# Side-chain substitutions in an antibody Fv directed at a DNA methyltransferase

The surface covered by this antibody Fv spans strands, loops and a helical segment of a DNA (cytosine-5-)-methyltransferase from Alphaproteobacteria. It presents a mixture of basic, polar and hydrophobic side chains.

Target sequence: MSTDLARKLRRDATDAEMAMWRMLRASQLAGAKFRRQRPLGPYIVDFISFSHRLVIECDGGQHAGSSDDAKRDAWLACQGFRILRFWNHDILTNPEGILTTILAALGSP

Starting Fv: VH: QVQLQESGPGLVKPSETLSLTCTVSGFSDDDFLIHWVRQAPGKGLEWLGVINYFGFIEYNTPFTSRLTISVDTSKNQFSLKLSSVTAADTAVYYCARSDLQGMDHWGQGTLVTVSS VL: EIVLTQSPDFQSVTPKEKVTITCRASQSVSSFLHWYQQKPDQSPKLLIKHASTLLSGIPSRFSGSGSGTDFTLTINSLEAEDAATYYCQQSFQFPYTFGQGTKLEIK

Predicted structure:
Amino acid sequence: MSTDLARKLRRDATDAEMAMWRMLRASQLAGAKFRRQRPLGPYIVDFISFSHRLVIECDGGQHAGSSDDAKRDAWLACQGFRILRFWNHDILTNPEGILTTILAALGSP
Amino acid sequence: QVQLQESGPGLVKPSETLSLTCTVSGFSDDDFLIHWVRQAPGKGLEWLGVINYFGFIEYNTPFTSRLTISVDTSKNQFSLKLSSVTAADTAVYYCARSDLQGMDHWGQGTLVTVSS
Amino acid sequence: EIVLTQSPDFQSVTPKEKVTITCRASQSVSSFLHWYQQKPDQSPKLLIKHASTLLSGIPSRFSGSGSGTDFTLTINSLEAEDAATYYCQQSFQFPYTFGQGTKLEIK
Repeated sequence: MSTDLARKLRRDATDAEMAMWRMLRASQLAGAKFRRQRPLGPYIVDFISFSHRLVIECDGGQHAGSSDDAKRDAWLACQGFRILRFWNHDILTNPEGILTTILAALGSP
Repeated sequence: QVQLQESGPGLVKPSETLSLTCTVSGFSDDDFLIHWVRQAPGKGLEWLGVINYFGFIEYNTPFTSRLTISVDTSKNQFSLKLSSVTAADTAVYYCARSDLQGMDHWGQGTLVTVSS
Repeated sequence: EIVLTQSPDFQSVTPKEKVTITCRASQSVSSFLHWYQQKPDQSPKLLIKHASTLLSGIPSRFSGSGSGTDFTLTINSLEAEDAATYYCQQSFQFPYTFGQGTKLEIK
């Protein structure tokens, strides 16, 4: 297993989550209060706003043929949540684009 | 300790509006759901609808034209209004809390009788 | 709408026997199926959430199993205080729905 690749992926995941939290915290985006690492039913979501019914997930990438992510996303949608999923790399290298996408979702039903 | 208490008139005339409140206390945050469930005498449980603290609402389909659920956050009160009632609306009415799964806290229920 | 059908509707049981109640959903609810106990003149009480997770304070003689469309509530050694009506309920999608109930009585 590539130890250097594994270390880089962990650093990128941590950095991306912190970069996302800096954008979301303190209700600074359209007054939306986000919570991080929130248990929700049988799942733990990275970031969630109950007032705007929006879930934001930071994704490091994976090679899965079948995924529990699809089941979770379907259930969250059935509960009235919208889900935005961003690649960790995109969060780190294009934060302005990420922010624009989130603001559009917060302003749209 | 989360506590829920239903209140409202026990008798309502046909064609009028049934109005109930659910007062919630002992909660530590605002990310829960309040459900309304009723039970006609000798019958099963019927889910009416749900509201969260921010005004997200879902109604059971047969009730969409008659039922209004609302929240007053300043009083921690959740309200139910059911218009144009008939004898078929006679039931014990419950409010219950959930975290998007099972309803883990219930009020004691209040009987509403629809009668002339 | 997801219809939950319980079986049996009614059962008269002897203390210490094993009781099995089933709940069948008209379509998959994954594991978002919950079980409630309601004693006469009382509010429902959540026993089991998410098919198999026993709530704190519920006796270990109660257990739940299943996923998808077929679910089972089991009482492994019935006690007199277990005489009640039992309901399943799904939280997979709105509108949430209850089964019609299973009434257990003591012989």

Every verdict on binding comes from a predicted interface score, and the structures too are computed rather than measured. Numbering runs sequentially along each chain. Antibody residues are marked VH or VL, and unmarked residues belong to the target. Each mutant is made from, and compared with, the parent sequence, meaning the best design so far.

## 1. VH Q101E

VH Gln101, in CDR-H3, rests against the target's Gly41. Replacing it with glutamate leaves the score essentially unchanged, and the parent sequence is kept. The similarly shaped glutamate makes the same contact, and its charge apparently adds little.

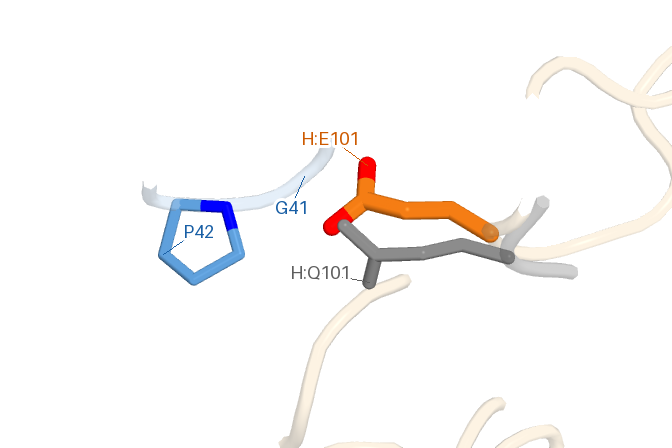
VH Q101E beside Gly41 and Pro42, with the old side chain gray, the new one orange and target residues blue. Throughout, dashed lines are the polar contacts of just the one model drawn; some don't hold up in repeat predictions, and the text doesn't count them.

## 2. VL F32Y

In CDR-L1, VL Phe32 lies against Pro42, Tyr43 and Trp75. The tyrosine mutant is inferior by the score. Its ring keeps only the Trp75 contact, suggesting that the added hydroxyl fits poorly into this largely nonpolar patch.

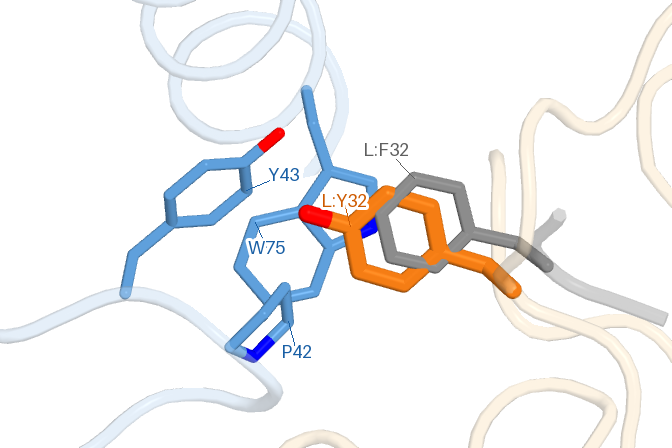
VL F32Y with Pro42, Tyr43 and Trp75.

## 3. VH N52Q / VL H50I

VH Asn52 in CDR-H2 grazes Phe50 and Arg53, while VL His50 in CDR-L2 contacts Pro42. The double mutant scores about level with the parent sequence and is set aside.

The longer VH Gln52 packs against Phe50 and Arg53, hydrogen bonding to the Phe50 backbone and to Arg53. VL Ile50 covers Gly41 and Pro42. Losses elsewhere, between VH Phe54 and Phe50 and between VL Gln93 and Cys78, may offset these gains.

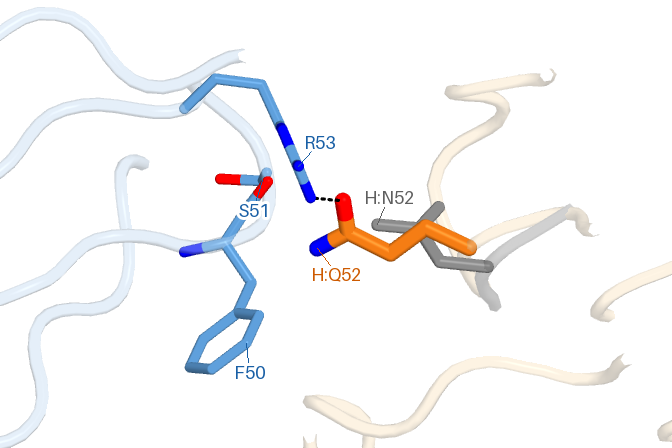
VH N52Q with Phe50, Ser51 and Arg53.

## 4. VH L33F / VL F94Y

VH Leu33 in CDR-H1 has no stable contact with the target, and VL Phe94 in CDR-L3 leans on Gln79. This mutant is superior by the score and becomes the parent sequence.

VH Phe33 now reaches Leu40 and Phe50, hydrophobic partners well suited to its ring. VL Tyr94 keeps the packing against Gln79 and adds a hydrogen bond to it. Nearby, VH Phe56 gains Phe81, and VH Phe54 exchanges packing on Ser51 for Arg35. Either substitution, or both, could account for the improvement.

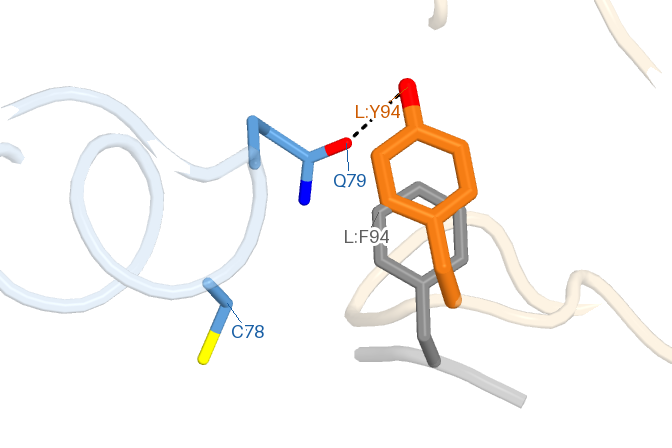
VL F94Y with Cys78 and Gln79.

## 5. VL F32M / VL Q93V

These substitutions replace the VL Phe32 ring on Pro42, Tyr43 and Trp75, and CDR-L3's VL Gln93 on Cys78. The score hardly moves, so neither is retained. Both new side chains preserve the old contacts, and flexible, nonpolar methionine seems able to stand in for the ring.

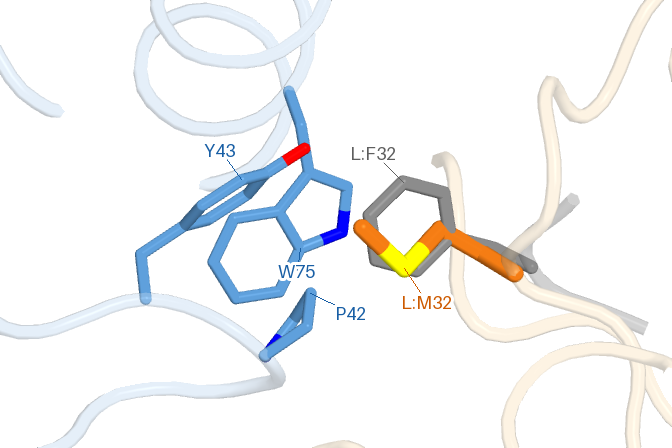
VL F32M with Pro42, Tyr43 and Trp75.

## 6. VH D31Q / VL F32W

VH Asp31 in CDR-H1 forms salt bridges with Arg35 and Arg38, and VL Phe32 spans Pro42, Tyr43 and Trp75. By the score, the mutant is far inferior.

The Fv shifts on the target. Neutral VH Gln31 turns to Lys33, Phe50 and Ser51, VH Asp30 loses its salt bridge to Arg35, and bulky VL Trp32 touches only Trp75. Lost charge pairing and poorer packing are both plausible causes.

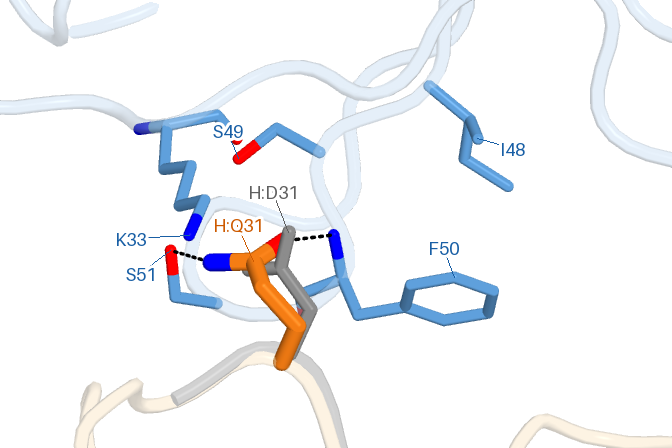
VH D31Q near Lys33, Phe50 and Ser51, with the parent overlaid on the new pose.

## 7. VH N52P

Proline replaces VH Asn52, which only brushes Phe50. The result is inferior by the score. Proline itself scarcely reaches Arg53, while VH Ile57 loses its backbone hydrogen bond to that residue and VH Phe54 stops packing against Arg35 and Phe50. Proline's constrained backbone probably distorts CDR-H2.

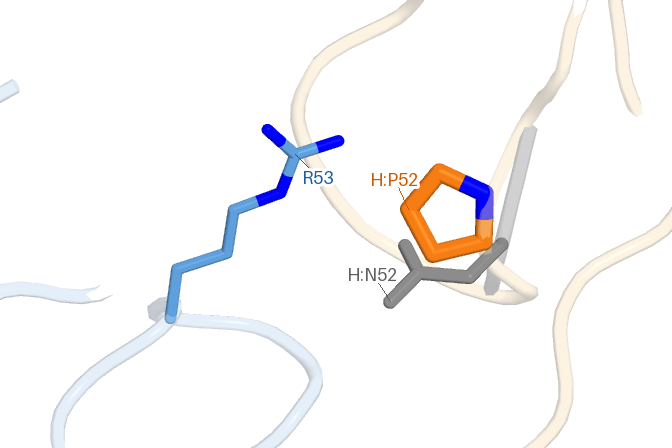
VH N52P near Arg53, with the parent overlaid on the new pose.

## 8. VH F33M

VH Phe33 sits against Leu40 and Phe50. With methionine there, the design is inferior by the score. The new side chain finds no lasting contact, the pose shifts, and VH Phe56 leaves Phe81. A flexible chain apparently cannot fill this space as a broad, rigid ring does.

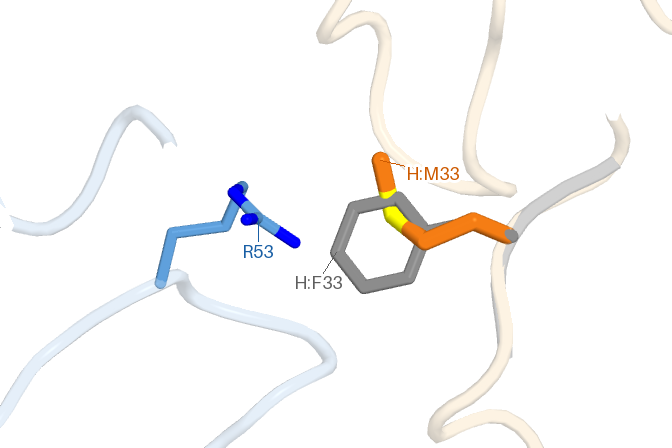
VH F33M near Arg53, with the parent overlaid on the new pose.

## 9. VL Y94D

Aspartate takes the place of VL Tyr94, which both packs against Gln79 and hydrogen bonds to it. The score rates this mutant far inferior, and no reliable pose is predicted. A short, charged side chain is presumably a poor replacement for the ring's packing surface.

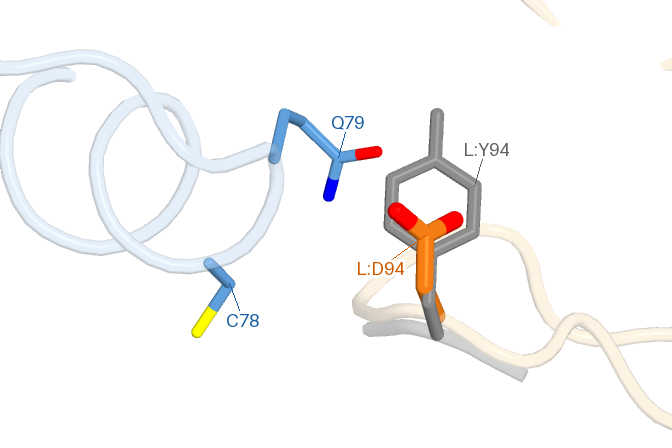
VL Y94D overlaid on the parent's pose, with Cys78 and Gln79.

## 10. VL S91A

VL Ser91 in CDR-L3 hydrogen bonds to Trp75 through its backbone, and alanine removes its side-chain hydroxyl. The mutant proves far inferior by the score.

The backbone bond survives, so the local contact does not explain the result. Farther away, VH Phe33 loses Leu40, VH Phe54 loses Arg35 and VH Phe56 loses Phe81, hinting that the serine helps position the binding loops.

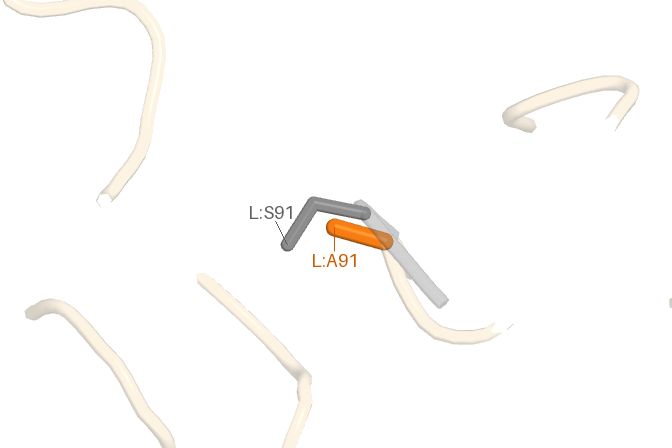
VL S91A, with no target residue near enough to draw.

## 11. VH D31F / VL Q93E

Phenylalanine replaces VH Asp31, the partner of Arg35 and Arg38, and glutamate replaces VL Gln93 beside Cys78. This combination is far inferior by the score and cannot be placed on the target with confidence. Removing the acid that pairs with the arginines is a likely cause, although the glutamate may contribute.

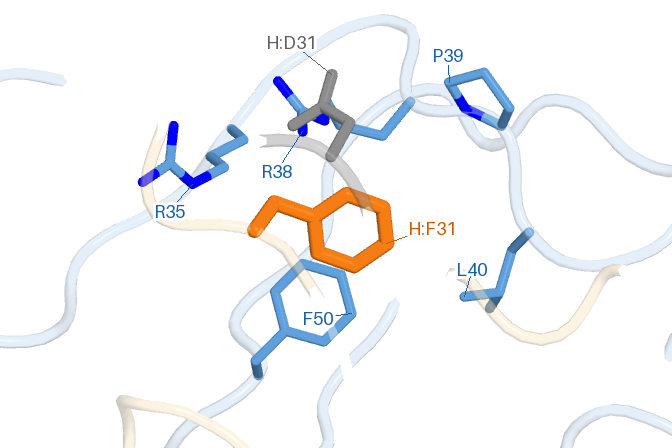
VH D31F with Arg35, Arg38, Pro39, Leu40 and Phe50.

## 12. VL F92V

VL Phe92 in CDR-L3 contacts Cys78, and its backbone hydrogen bonds to Gln79. Valine is inferior here by the score. The backbone bond persists, but the Cys78 contact disappears, as does that between VH Phe33 and Leu40. Valine is probably too short to reach the helix.

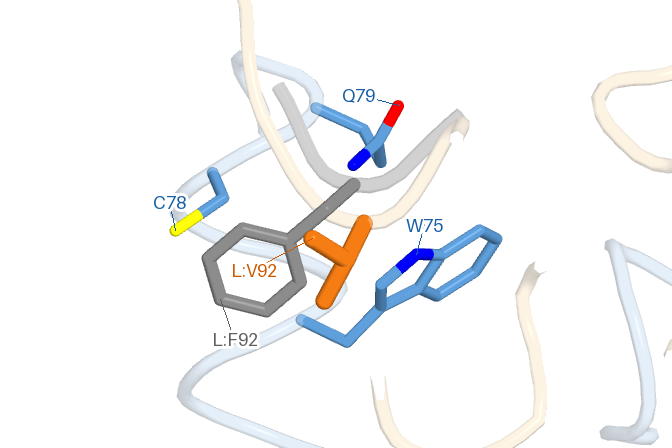
VL F92V with Trp75, Cys78 and Gln79.

## 13. VH F33T

The VH Phe33 ring, lying on Leu40 and Phe50, is exchanged for threonine. By the score, this design is far inferior to the parent sequence. Like methionine, threonine makes no persistent target contact, and being small and polar it seems even less suited to these hydrophobic partners.

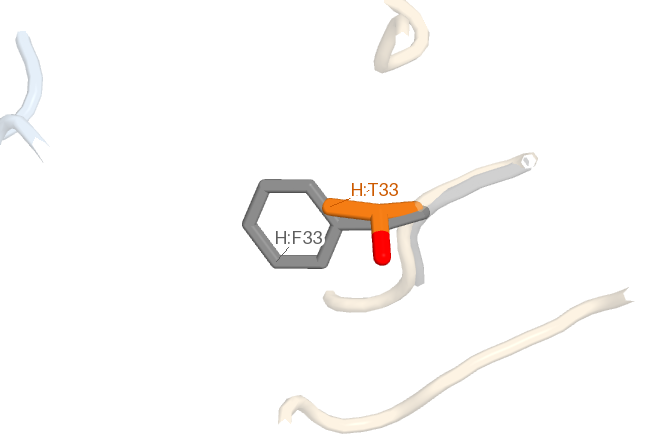
VH F33T, with the parent overlaid on the new pose and no target residue near enough to draw.

## 14. VH F56V / VL F92R

VH Phe56 in CDR-H2 nestles against Phe50, Arg53 and Phe81, while VL Phe92 meets Cys78 and Gln79. The double mutant is far inferior by the score, and its pose is uncertain. Lost aromatic packing in either chain, or added positive charge facing an arginine-rich site, could be responsible.

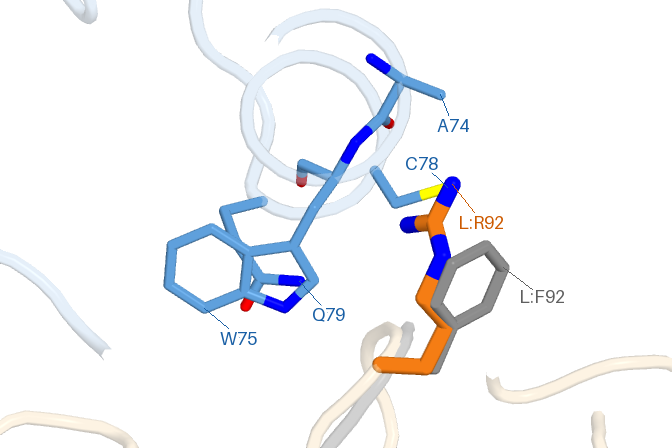
VL F92R overlaid on the parent's pose, with Ala74, Trp75, Cys78 and Gln79.

## 15. VL Q93N

VL Gln93, which touches Cys78, is shortened by a methylene group. The asparagine mutant is superior by the score and is carried forward as the parent sequence. It still packs against Cys78, so the contacts leave the gain unexplained.

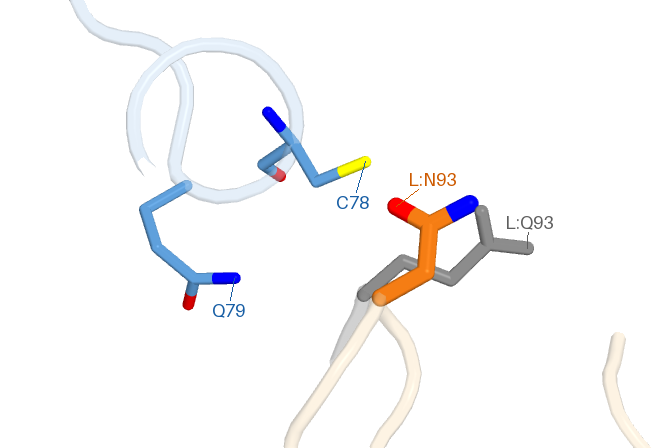
VL Q93N with Cys78 and Gln79.

## 16. VL F32R

Arginine is introduced where VL Phe32 meets Pro42, Tyr43 and Trp75. The mutant ranks far inferior by the score, with no dependable pose. This patch probably accommodates a charged group poorly, in keeping with its apparent preference for phenylalanine or methionine.

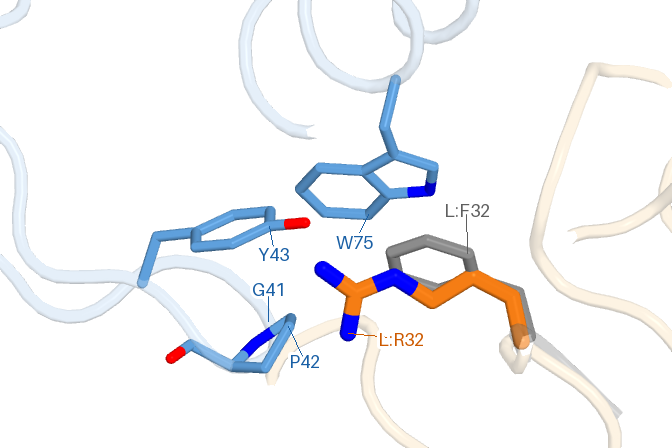
VL F32R overlaid on the parent's pose, with Gly41, Pro42, Tyr43 and Trp75.

## 17. VL Y96N

VL Tyr96 in CDR-L3 hydrogen bonds to Gln79. Asparagine gives a comparable score, and the parent sequence stands. The shorter side chain has no steady hold on the target, which suggests that this hydrogen bond adds little to predicted binding.

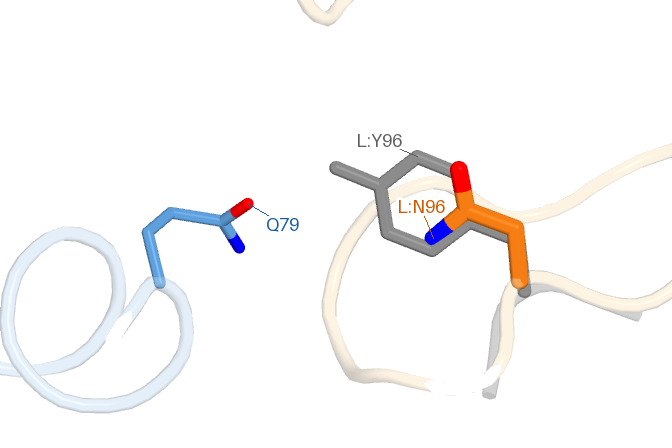
VL Y96N with Gln79.

## 18. VH F54D

In CDR-H2, VH Phe54 lies against Lys33, Arg35 and Phe50 and shares a backbone hydrogen bond with Ser51. Aspartate is superior by the score, and the substitution is kept.

VH Asp54 still contacts Lys33 and Phe50 and now forms salt bridges with Lys33 and Arg35. Charge pairing appears to outweigh the loss of the ring, the Ser51 bond and the packing of VH Glu58 against Arg53.

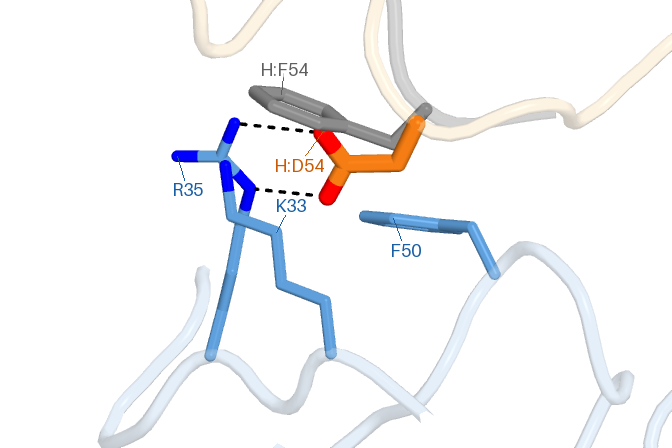
VH F54D with Lys33, Arg35 and Phe50.

## The resulting design and the target's preferences

Mutant 18 is the best design overall. It carries VH L33F/F54D and VL Q93N/F94Y, has a confidently predicted interface, and is far superior to the starting Fv by the score.

Final Fv: VH: QVQLQESGPGLVKPSETLSLTCTVSGFSDDDFFIHWVRQAPGKGLEWLGVINYDGFIEYNTPFTSRLTISVDTSKNQFSLKLSSVTAADTAVYYCARSDLQGMDHWGQGTLVTVSS VL: EIVLTQSPDFQSVTPKEKVTITCRASQSVSSFLHWYQQKPDQSPKLLIKHASTLLSGIPSRFSGSGSGTDFTLTINSLEAEDAATYYCQQSFNYPYTFGQGTKLEIK

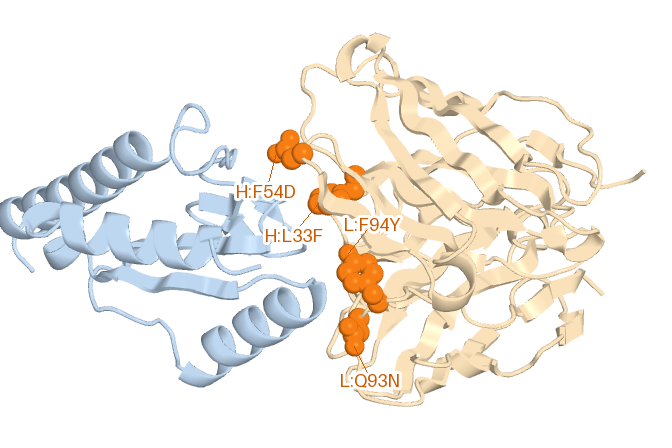
The final complex, with the target pale blue, the Fv pale orange and side chains that differ from the start as orange spheres.

The predictions favor acidic side chains opposite the target's basic residues. VH Asp30, VH Asp31 and VH Asp54 engage the group formed by Lys33, Arg35 and Arg38. VH Glu58 pairs with Arg53 and VH Asp99 with Arg38, although these acids, like VH Asp30, are not varied here.

On the hydrophobic surfaces, they favor phenylalanine at VH 33 against Leu40 and Phe50, and at VL 92 against Trp75 and Cys78, with VH Phe56 and VH Leu100 extending the packing. VL 32 is best nonpolar and able to span Pro42, Tyr43 and Trp75. Along the helix, the preferred residues are serine at VL 91, asparagine at VL 93 and an aromatic ring at VL 94. VH 101 and VL 96 tolerate the substitutions tried.

The predictions disfavor shrinking the rings at VH 33, VL 92 or VL 94, placing a hydroxyl or positive charge at VL 32, introducing proline at VH 52, and removing the VL Ser91 hydroxyl. Losing the acid at VH 31 or the ring at VH 56 also looks costly, though that evidence comes only from double mutants.